Mutating a nanobody against a DUF982 domain protein

The target is a DUF982 domain-containing protein from Hyphomicrobiales, and the sequence used may be just one domain of it. The site is a mostly helical surface with neighboring loops, where hydrophobic side chains lie among charged ones.

Target sequence: MSKRYHERWKRPVTVQLPSHGMQIVGSTHDAAECLMELWLPKDTSRAYDEALRVCLAVYDGEEPPEAARSAFVAAAAAAAIPYDQ

Starting nanobody (VHH): QVQLQESGGGLVQAGGSLRLSCAASGTIFDINIMGWYRQAPGKQREWVAGITRSGGTIYADFVKGRFTISRDNAKNTVFLQMNSLKPEDTAVYYCNRLTPPGRPSPGPWGKGTQVTVSS

In silico complex, binder last:
Amino acid sequence: MSKRYHERWKRPVTVQLPSHGMQIVGSTHDAAECLMELWLPKDTSRAYDEALRVCLAVYDGEEPPEAARSAFVAAAAAAAIPYDQ
Amino acid sequence: QVQLQESGGGLVQAGGSLRLSCAASGTIFDINIMGWYRQAPGKQREWVAGITRSGGTIYADFVKGRFTISRDNAKNTVFLQMNSLKPEDTAVYYCNRLTPPGRPSPGPWGKGTQVTVSS
Repeated sequence: MSKRYHERWKRPVTVQLPSHGMQIVGSTHDAAECLMELWLPKDTSRAYDEALRVCLAVYDGEEPPEAARSAFVAAAAAAAIPYDQ
Repeated sequence: QVQLQESGGGLVQAGGSLRLSCAASGTIFDINIMGWYRQAPGKQREWVAGITRSGGTIYADFVKGRFTISRDNAKNTVFLQMNSLKPEDTAVYYCNRLTPPGRPSPGPWGKGTQVTVSS
């Protein structure tokens, strides 16, 4: 199985988290860290759960790393978190 | 605050099966991603499997194809179906929230449930 979760995305995503400020997210691993440890504690959106699922799928070798980037941006958008992609 | 209660362990012959359960409580953030860990005597606790709230799964290489993680969100319960058990699977099994690789182990921990596989 590919361990591509550290592979850098072609372009990082910056997000402004309410409690943790600016985060520069450049890989599936960075996205998983942000979603699992720093995210909004009450977010139950479908987009948030999908971003978690896609990150796990990249760890498992079932999705390419750029799929996690797309899902992460969608999660930030759904949560109304300012981001720059 | 997460509260955890593991059950379903026991003594089984090699090749046998067991189904573990974990009753978990806490905020939805605390239980969004749950996992099973195990610890054999004299060894470090190691990750076994993880599952998201929507059912996405990931497994450690040593258990792929033999174990299946699942969850019942209505009851906040996580399961580990263990098939084709081997003596090296003997350990105390724990559930907790899953953390990214390289992150400190989560806590607090429950008492765990003992799995003993005889040859």

Residues are numbered sequentially along each chain, without an antibody numbering scheme. All structures and binding changes come from computational assessment of predicted interfaces, and none is measured. Each mutant is built on the current lead, initially the starting nanobody, and compared with it.

Our calculations indicate that p.Arg97Tyr + p.Pro101Ala strongly disfavors complex formation. In the lead's CDR3, Arg97 forms a salt bridge with target Glu37, and Pro101 rests on target Tyr59. The mutant removes a charge and shrinks a packing surface, but it has no reliable pose, so the two effects cannot be separated.

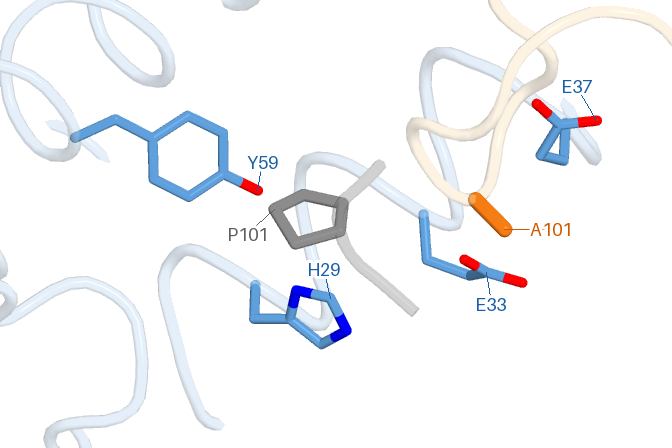
Binder p.Pro101Ala, overlaid on the earlier pose near target His29, Glu33, Glu37 and Tyr59, with the old side chain gray, the new one orange and target residues blue. Only one of the repeated predictions is pictured each time, with dashes for its possible hydrogen bonds; the text counts only contacts that most of the models share.

Flag on p.Leu98Met: possible affinity gain. Leu98 in CDR3 only grazes target Met36 and Leu56, whereas methionine packs against that leucine, perhaps because its longer, flexible chain reaches more easily. Binder Ser54 also gains contact with target Thr44. This mutant becomes the current lead.

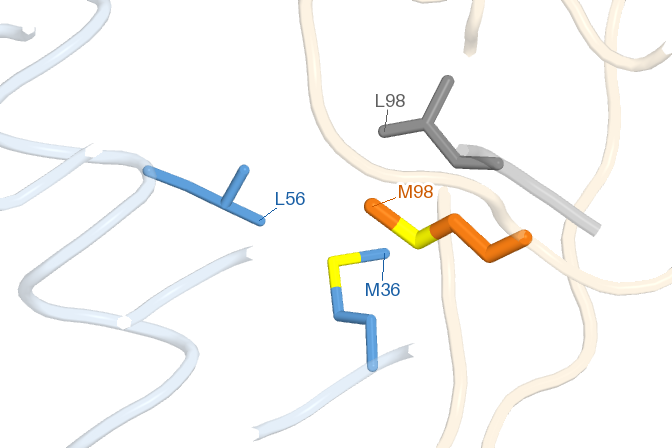
Binder p.Leu98Met with target Met36 and Leu56.

Introduce p.Ile33Trp + p.Pro101Tyr and the prediction is a steep decline in binding. Ile33 in CDR1 sits against target Met36 and Leu52, and binder Pro101 against target Leu56 and Tyr59. Two large rings may crowd these surfaces, though no dependable pose emerges to show it.

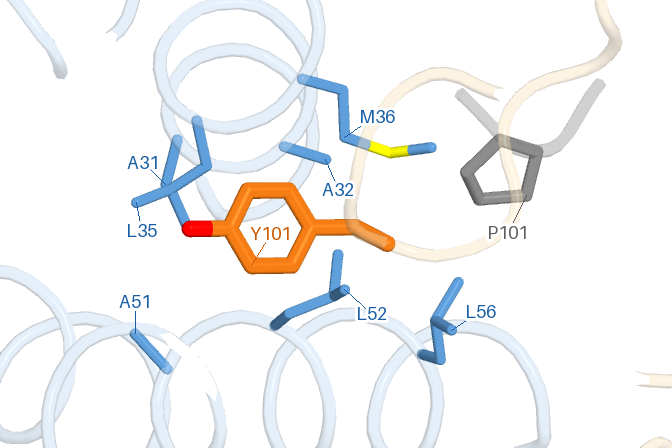
Binder p.Pro101Tyr, overlaid on the earlier pose near target Ala32, Met36, Leu52 and Leu56.

By our calculations, p.Arg97Glu + p.Arg103Lys heavily disfavors the complex. Binder residue 97 loses its salt bridge to target Glu37 and now carries the same charge as that residue. In CDR3, Arg103 bridges both target Glu33 and Glu37, while lysine keeps only Glu37. Both mutations plausibly worsen the match to this acidic patch.

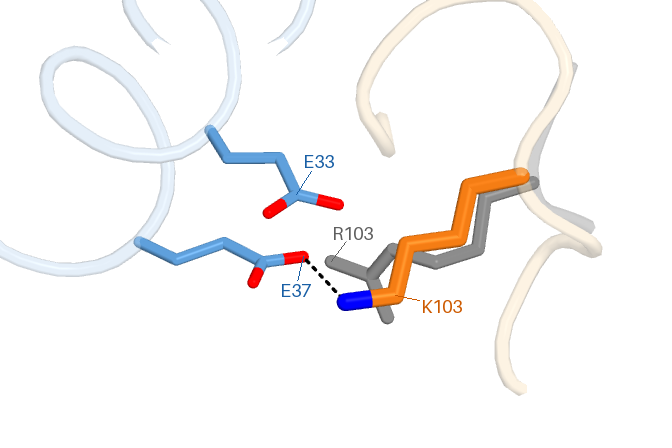
Binder p.Arg103Lys with target Glu33 and Glu37.

Flag on p.Arg53Ile + p.Ser54Lys: possible major affinity loss. In the lead's CDR2, Arg53 lies against target Lys42, while Ser54 touches target Thr44 and hydrogen-bonds to Asp49. A long lysine may be a poor substitute for that short polar link, but the mutant's pose is too uncertain to tell.

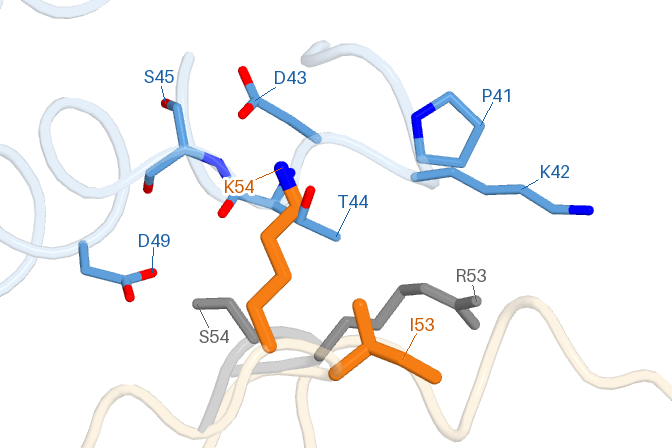
Binder p.Arg53Ile + p.Ser54Lys, overlaid on the earlier pose near target Lys42, Thr44 and Asp49.

With p.Gly56Tyr + p.Thr99Val, what you get is a predicted improvement in binding. Gly56 in CDR2 hardly reaches target Asp49, but tyrosine covers target Arg53, Leu56 and Ala57 and hydrogen-bonds to Asp60. Val99 in CDR3, like the threonine before it, only brushes target Met36 and Glu37.

The pose shifts: binder Arg53 gains a salt bridge to target Asp49 as binder Thr52 loses its hold there, and binder Ile58 gains packing on target Tyr59 and Asp60. The tyrosine is the more visible change, though neither mutation is tested alone. Both enter the current lead.

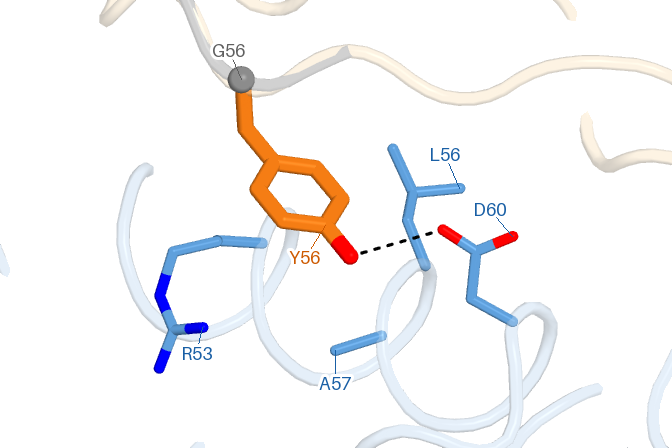
Binder p.Gly56Tyr with target Arg53, Leu56, Ala57 and Asp60, the old binder overlaid on the new pose.

The calculations indicate that p.Tyr56Val + p.Pro101Phe strongly disfavors complex formation. Of the tyrosine's contacts, binder Val56 retains only target Arg53, while binder Phe101 adds target Tyr5 to the proline's Leu56 and Tyr59. The pose moves, breaking the salt bridges from binder Arg53 to target Asp49 and from framework Lys64 to target Asp60. Binder Asp61 also comes near Asp60, a likely repulsion.

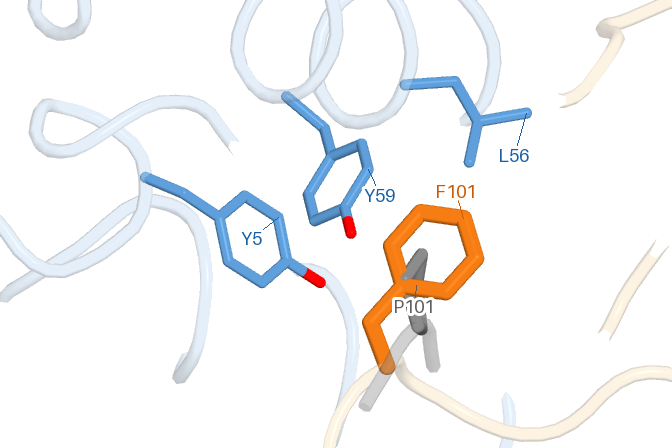
Binder p.Pro101Phe with target Tyr5, Leu56 and Tyr59.

Flag on p.Tyr56Gly + p.Pro101Leu: possible large drop in affinity. Binder Leu101 keeps the proline's partners, target Leu56 and Tyr59, but glycine gives up all of the tyrosine's packing. Again the pose shifts, binder Arg53 leaves target Asp49, and binder Asp61 nears target Asp60. The shared pattern suggests that Tyr56 holds CDR2 in place.

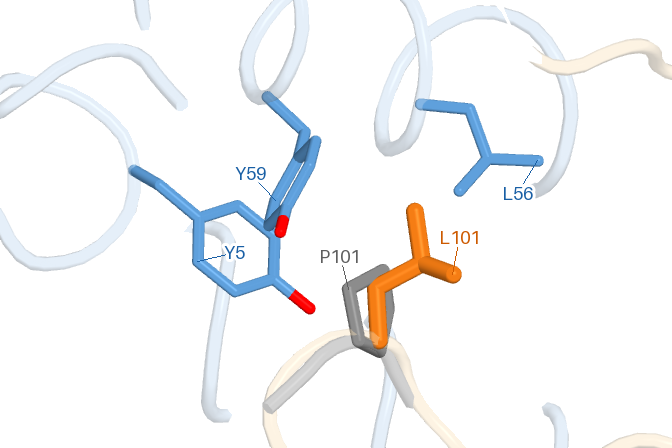
Binder p.Pro101Leu with target Tyr5, Leu56 and Tyr59.

Introduce p.Arg53Lys + p.Tyr56Trp and modelled binding falls sharply. Binder Lys53 trades the salt bridge with target Asp49 for a hydrogen bond to the backbone of target Pro41. Tryptophan settles on target Asp49, Leu52 and Arg53, away from Leu56, Ala57 and Asp60. In the altered pose, binder Ile58 and Lys64 also lose target Asp60, so keeping a charge and a ring does not preserve the geometry.

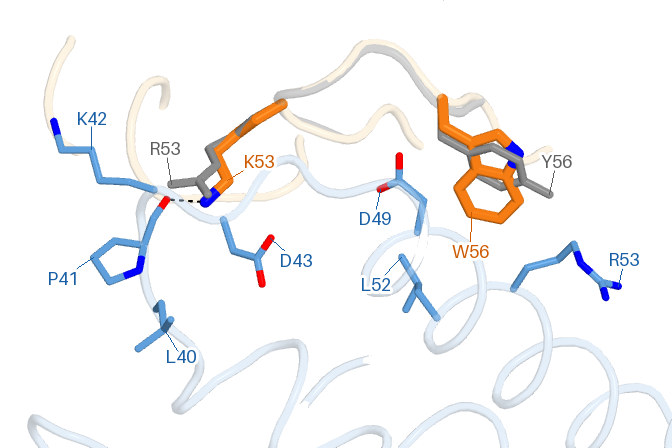
Binder p.Arg53Lys + p.Tyr56Trp with target Pro41, Asp49, Leu52 and Arg53, the old binder overlaid on the new pose.

Our calculations indicate that p.Pro101Ala disfavors the complex. Alanine gains a backbone hydrogen bond to target His29 but gives up packing on target Leu56 and Tyr59. Binder Pro100 loses target Ala32, and binder Arg103 its salt bridge to target Glu37. A methyl group seems too small to seat this part of CDR3.

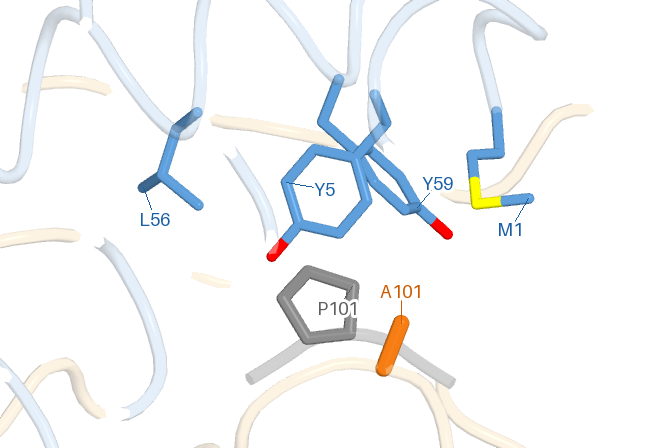
Binder p.Pro101Ala with target Met1, Tyr5, Leu56 and Tyr59.

Flag on p.Thr57Ser + p.Pro100Ile: possible affinity loss. Residue 57 in CDR2 only skims target Asp60 in either form. Binder Pro100 lies across target Ala32, Glu33, Met36 and Glu37, whereas isoleucine touches His29 and Glu33. Binder Arg103 also loses its bridge to target Glu33. Proline's rigid ring may shape the loop, although the serine could contribute to the loss.

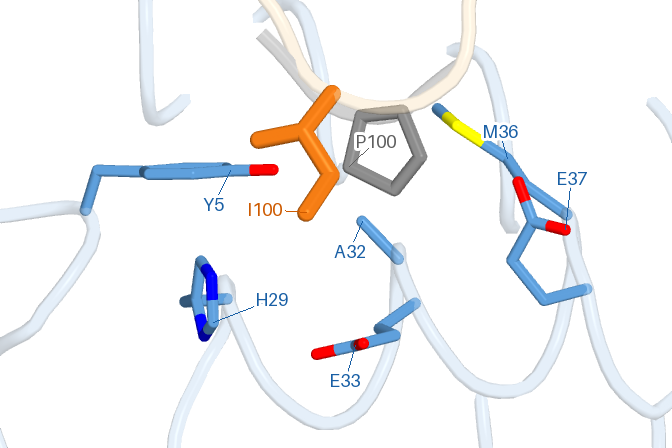
Binder p.Pro100Ile with target His29, Ala32, Glu33, Met36 and Glu37.

Make p.Tyr56Ile + p.Pro100Phe and the expected result is a severe decline in binding. The pair replaces the CDR2 ring over target Arg53, Leu56 and Ala57 and the compact CDR3 proline over target Glu33 and Met36. No trustworthy pose results, and either mutation could be responsible.

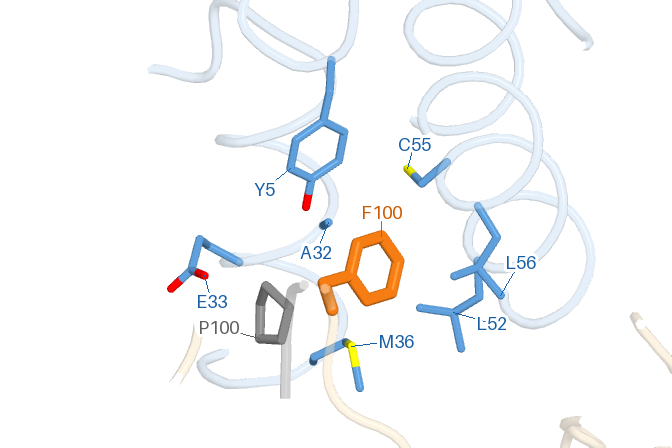
Binder p.Pro100Phe with target Tyr5, Ala32, Glu33, Met36 and Leu56.

In our calculations, p.Ile33Val + p.Pro101Phe favors complex formation. Binder Val33 keeps the isoleucine's contacts with target Met36 and Leu52. Binder Phe101 exchanges target Leu56 for Tyr5 while keeping Tyr59, so it meets two aromatic rings. That is an appealing explanation, but valine may share the credit. The result also suggests that the earlier Phe101 mutant suffered from losing binder Tyr56. Both mutations join the current lead.

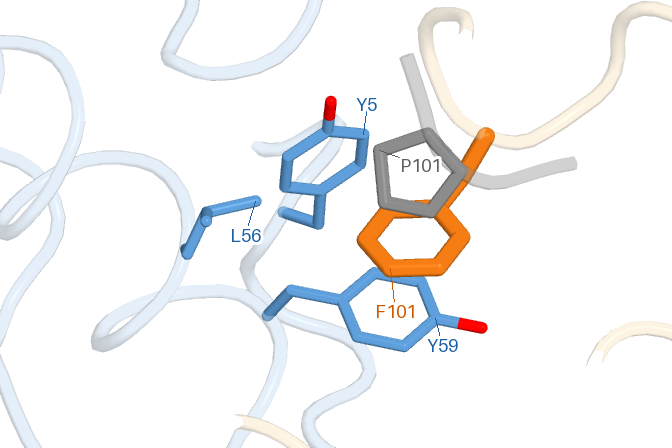
Binder p.Pro101Phe with target Tyr5, Leu56 and Tyr59.

Flag on p.Phe29Tyr + p.Ile31Val: possible major affinity loss. Neither CDR1 position contacts the target consistently in the lead, and afterward Val31 merely grazes target Pro41. Yet the pose shifts, separating binder Val33 from target Met36 and breaking hydrogen bonds from binder Asn32 to target Tyr48 and from binder Arg53 to the target Asp43 backbone. The effect appears indirect.

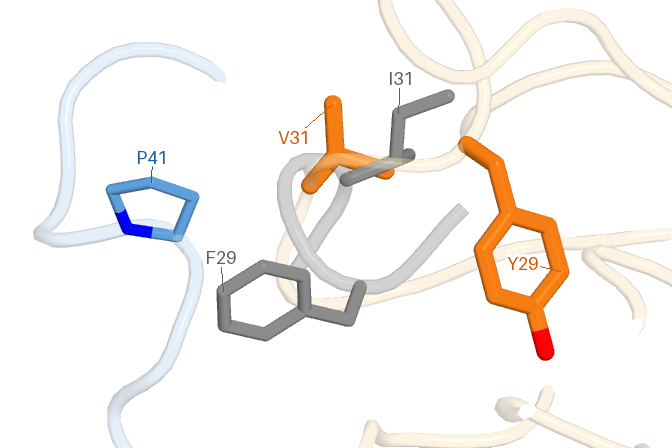
Binder p.Phe29Tyr + p.Ile31Val with target Pro41, the old binder overlaid on the new pose.

Introduce p.Phe29Tyr alone and predicted binding drops steeply, so this mutation suffices for a large loss. The same contacts break, and CDR1 instead hydrogen-bonds to the backbone of target Leu40 and Lys42. Neither ring at binder position 29 touches the target steadily, leaving the cause unexplained; the added hydroxyl may disturb the loop's own packing.

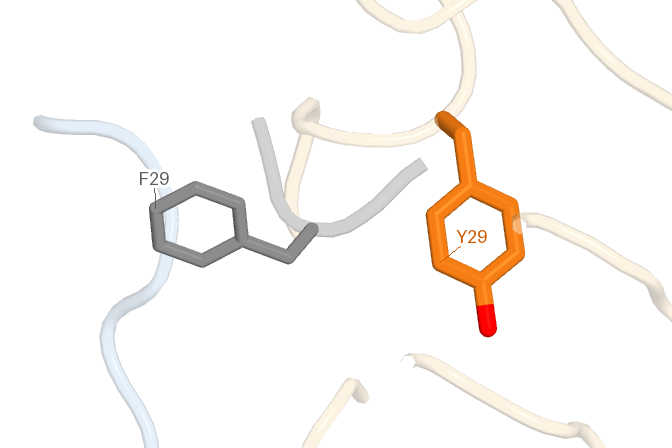
Binder p.Phe29Tyr, the old binder overlaid on the new pose, with no target residue near enough to draw.

Our calculations indicate that p.Asn32Pro is roughly neutral toward complex formation. Asn32 in CDR1 packs on and hydrogen-bonds to target Tyr48. Proline loses the bond but keeps the packing and adds target Leu52, apparently an even exchange. The current lead retains asparagine.

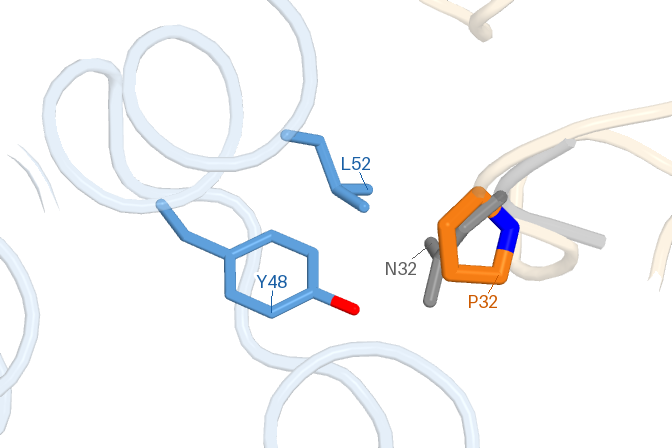
Binder p.Asn32Pro with target Tyr48 and Leu52.

Flag on p.Tyr56Arg: possible large affinity loss. This single mutation removes the ring lying on target Arg53, Leu56 and Ala57 and leaves no reliable pose. Arginine probably covers that surface poorly, and it would bring a positive charge close to the target's Arg53.

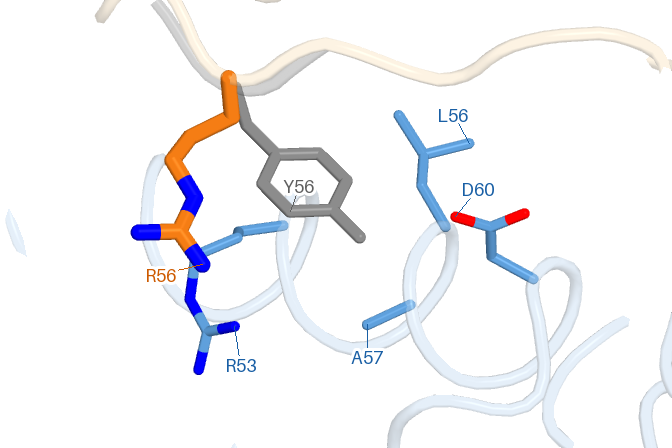
Binder p.Tyr56Arg, overlaid on the earlier pose near target Arg53, Leu56, Ala57 and Asp60.

With p.Tyr56Thr + p.Arg97Gly, what you get is a sharp decline in computed binding. Threonine offers much less surface than the CDR2 tyrosine, and glycine cannot form the CDR3 salt bridge to target Glu37. The pose is uncertain, and each mutation's share is unknown.

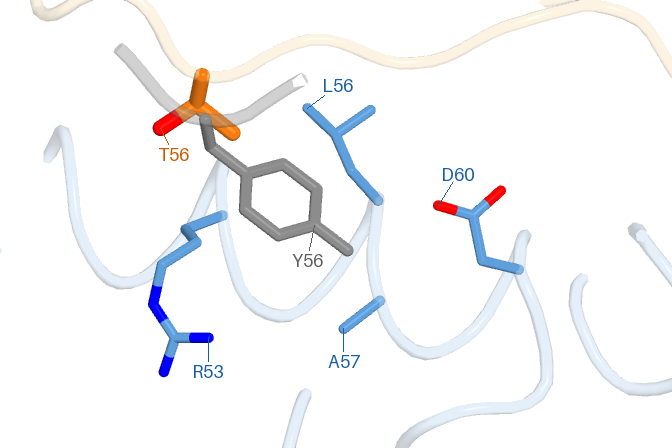
Binder p.Tyr56Thr with target Arg53, Leu56, Ala57 and Asp60.

The calculations indicate that p.Tyr59Trp + p.Phe101Leu strongly disfavors the complex. Residue 59 in CDR2 makes no lasting target contact in either form. Binder Leu101 keeps target Tyr59 but loses Tyr5, and binder Lys64 loses its bridge to target Asp60. Reduced aromatic packing may matter, as may an indirect effect of the tryptophan.

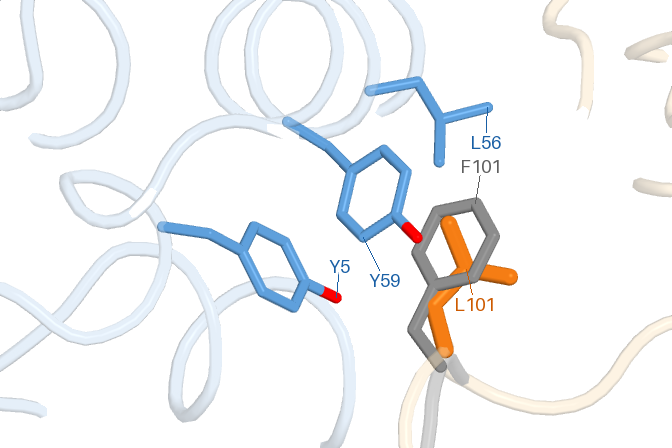
Binder p.Phe101Leu with target Tyr5, Leu56 and Tyr59.

The best design overall is p.Ile33Val + p.Gly56Tyr + p.Leu98Met + p.Thr99Val + p.Pro101Phe. It has a confidently modelled interface and is predicted to bind far better than the starting nanobody.

Final sequence: QVQLQESGGGLVQAGGSLRLSCAASGTIFDINVMGWYRQAPGKQREWVAGITRSGYTIYADFVKGRFTISRDNAKNTVFLQMNSLKPEDTAVYYCNRMVPFGRPSPGPWGKGTQVTVSS

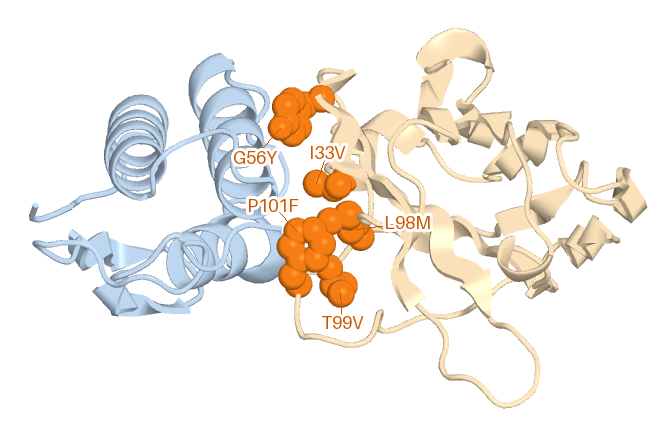
The final complex, with the target pale blue, the binder pale orange and side chains that differ from the start as orange spheres.

For this target, the predictions favor well-fitted packing supported by positive charges. In CDR2, they favor tyrosine at 56 over target Arg53, Leu56 and Ala57, with binder Ile58 packing alongside. In CDR3, they favor methionine at 98, proline at 100 against target Glu33, Met36 and Glu37, and phenylalanine at 101 against target Tyr5 and Tyr59. That phenylalanine succeeds together with binder Val33, a small hydrophobic residue on target Met36 and Leu52. Binder position 32 accepts asparagine or proline beside target Tyr48.

The favored design also pairs binder Arg53 with target Asp49, Lys64 with Asp60, Arg97 with Glu37, and Arg103 with Glu33. Mutants that replace these arginines all fare much worse, though each carries a second mutation.

The predictions argue against replacing binder Tyr56 or Pro100, on evidence mostly from paired mutations, and against alanine at 101 or tyrosine at 29. Bulk at binder position 33 and an acid at 97 are also suspect, as are poses that bring binder Asp61 toward target Asp60.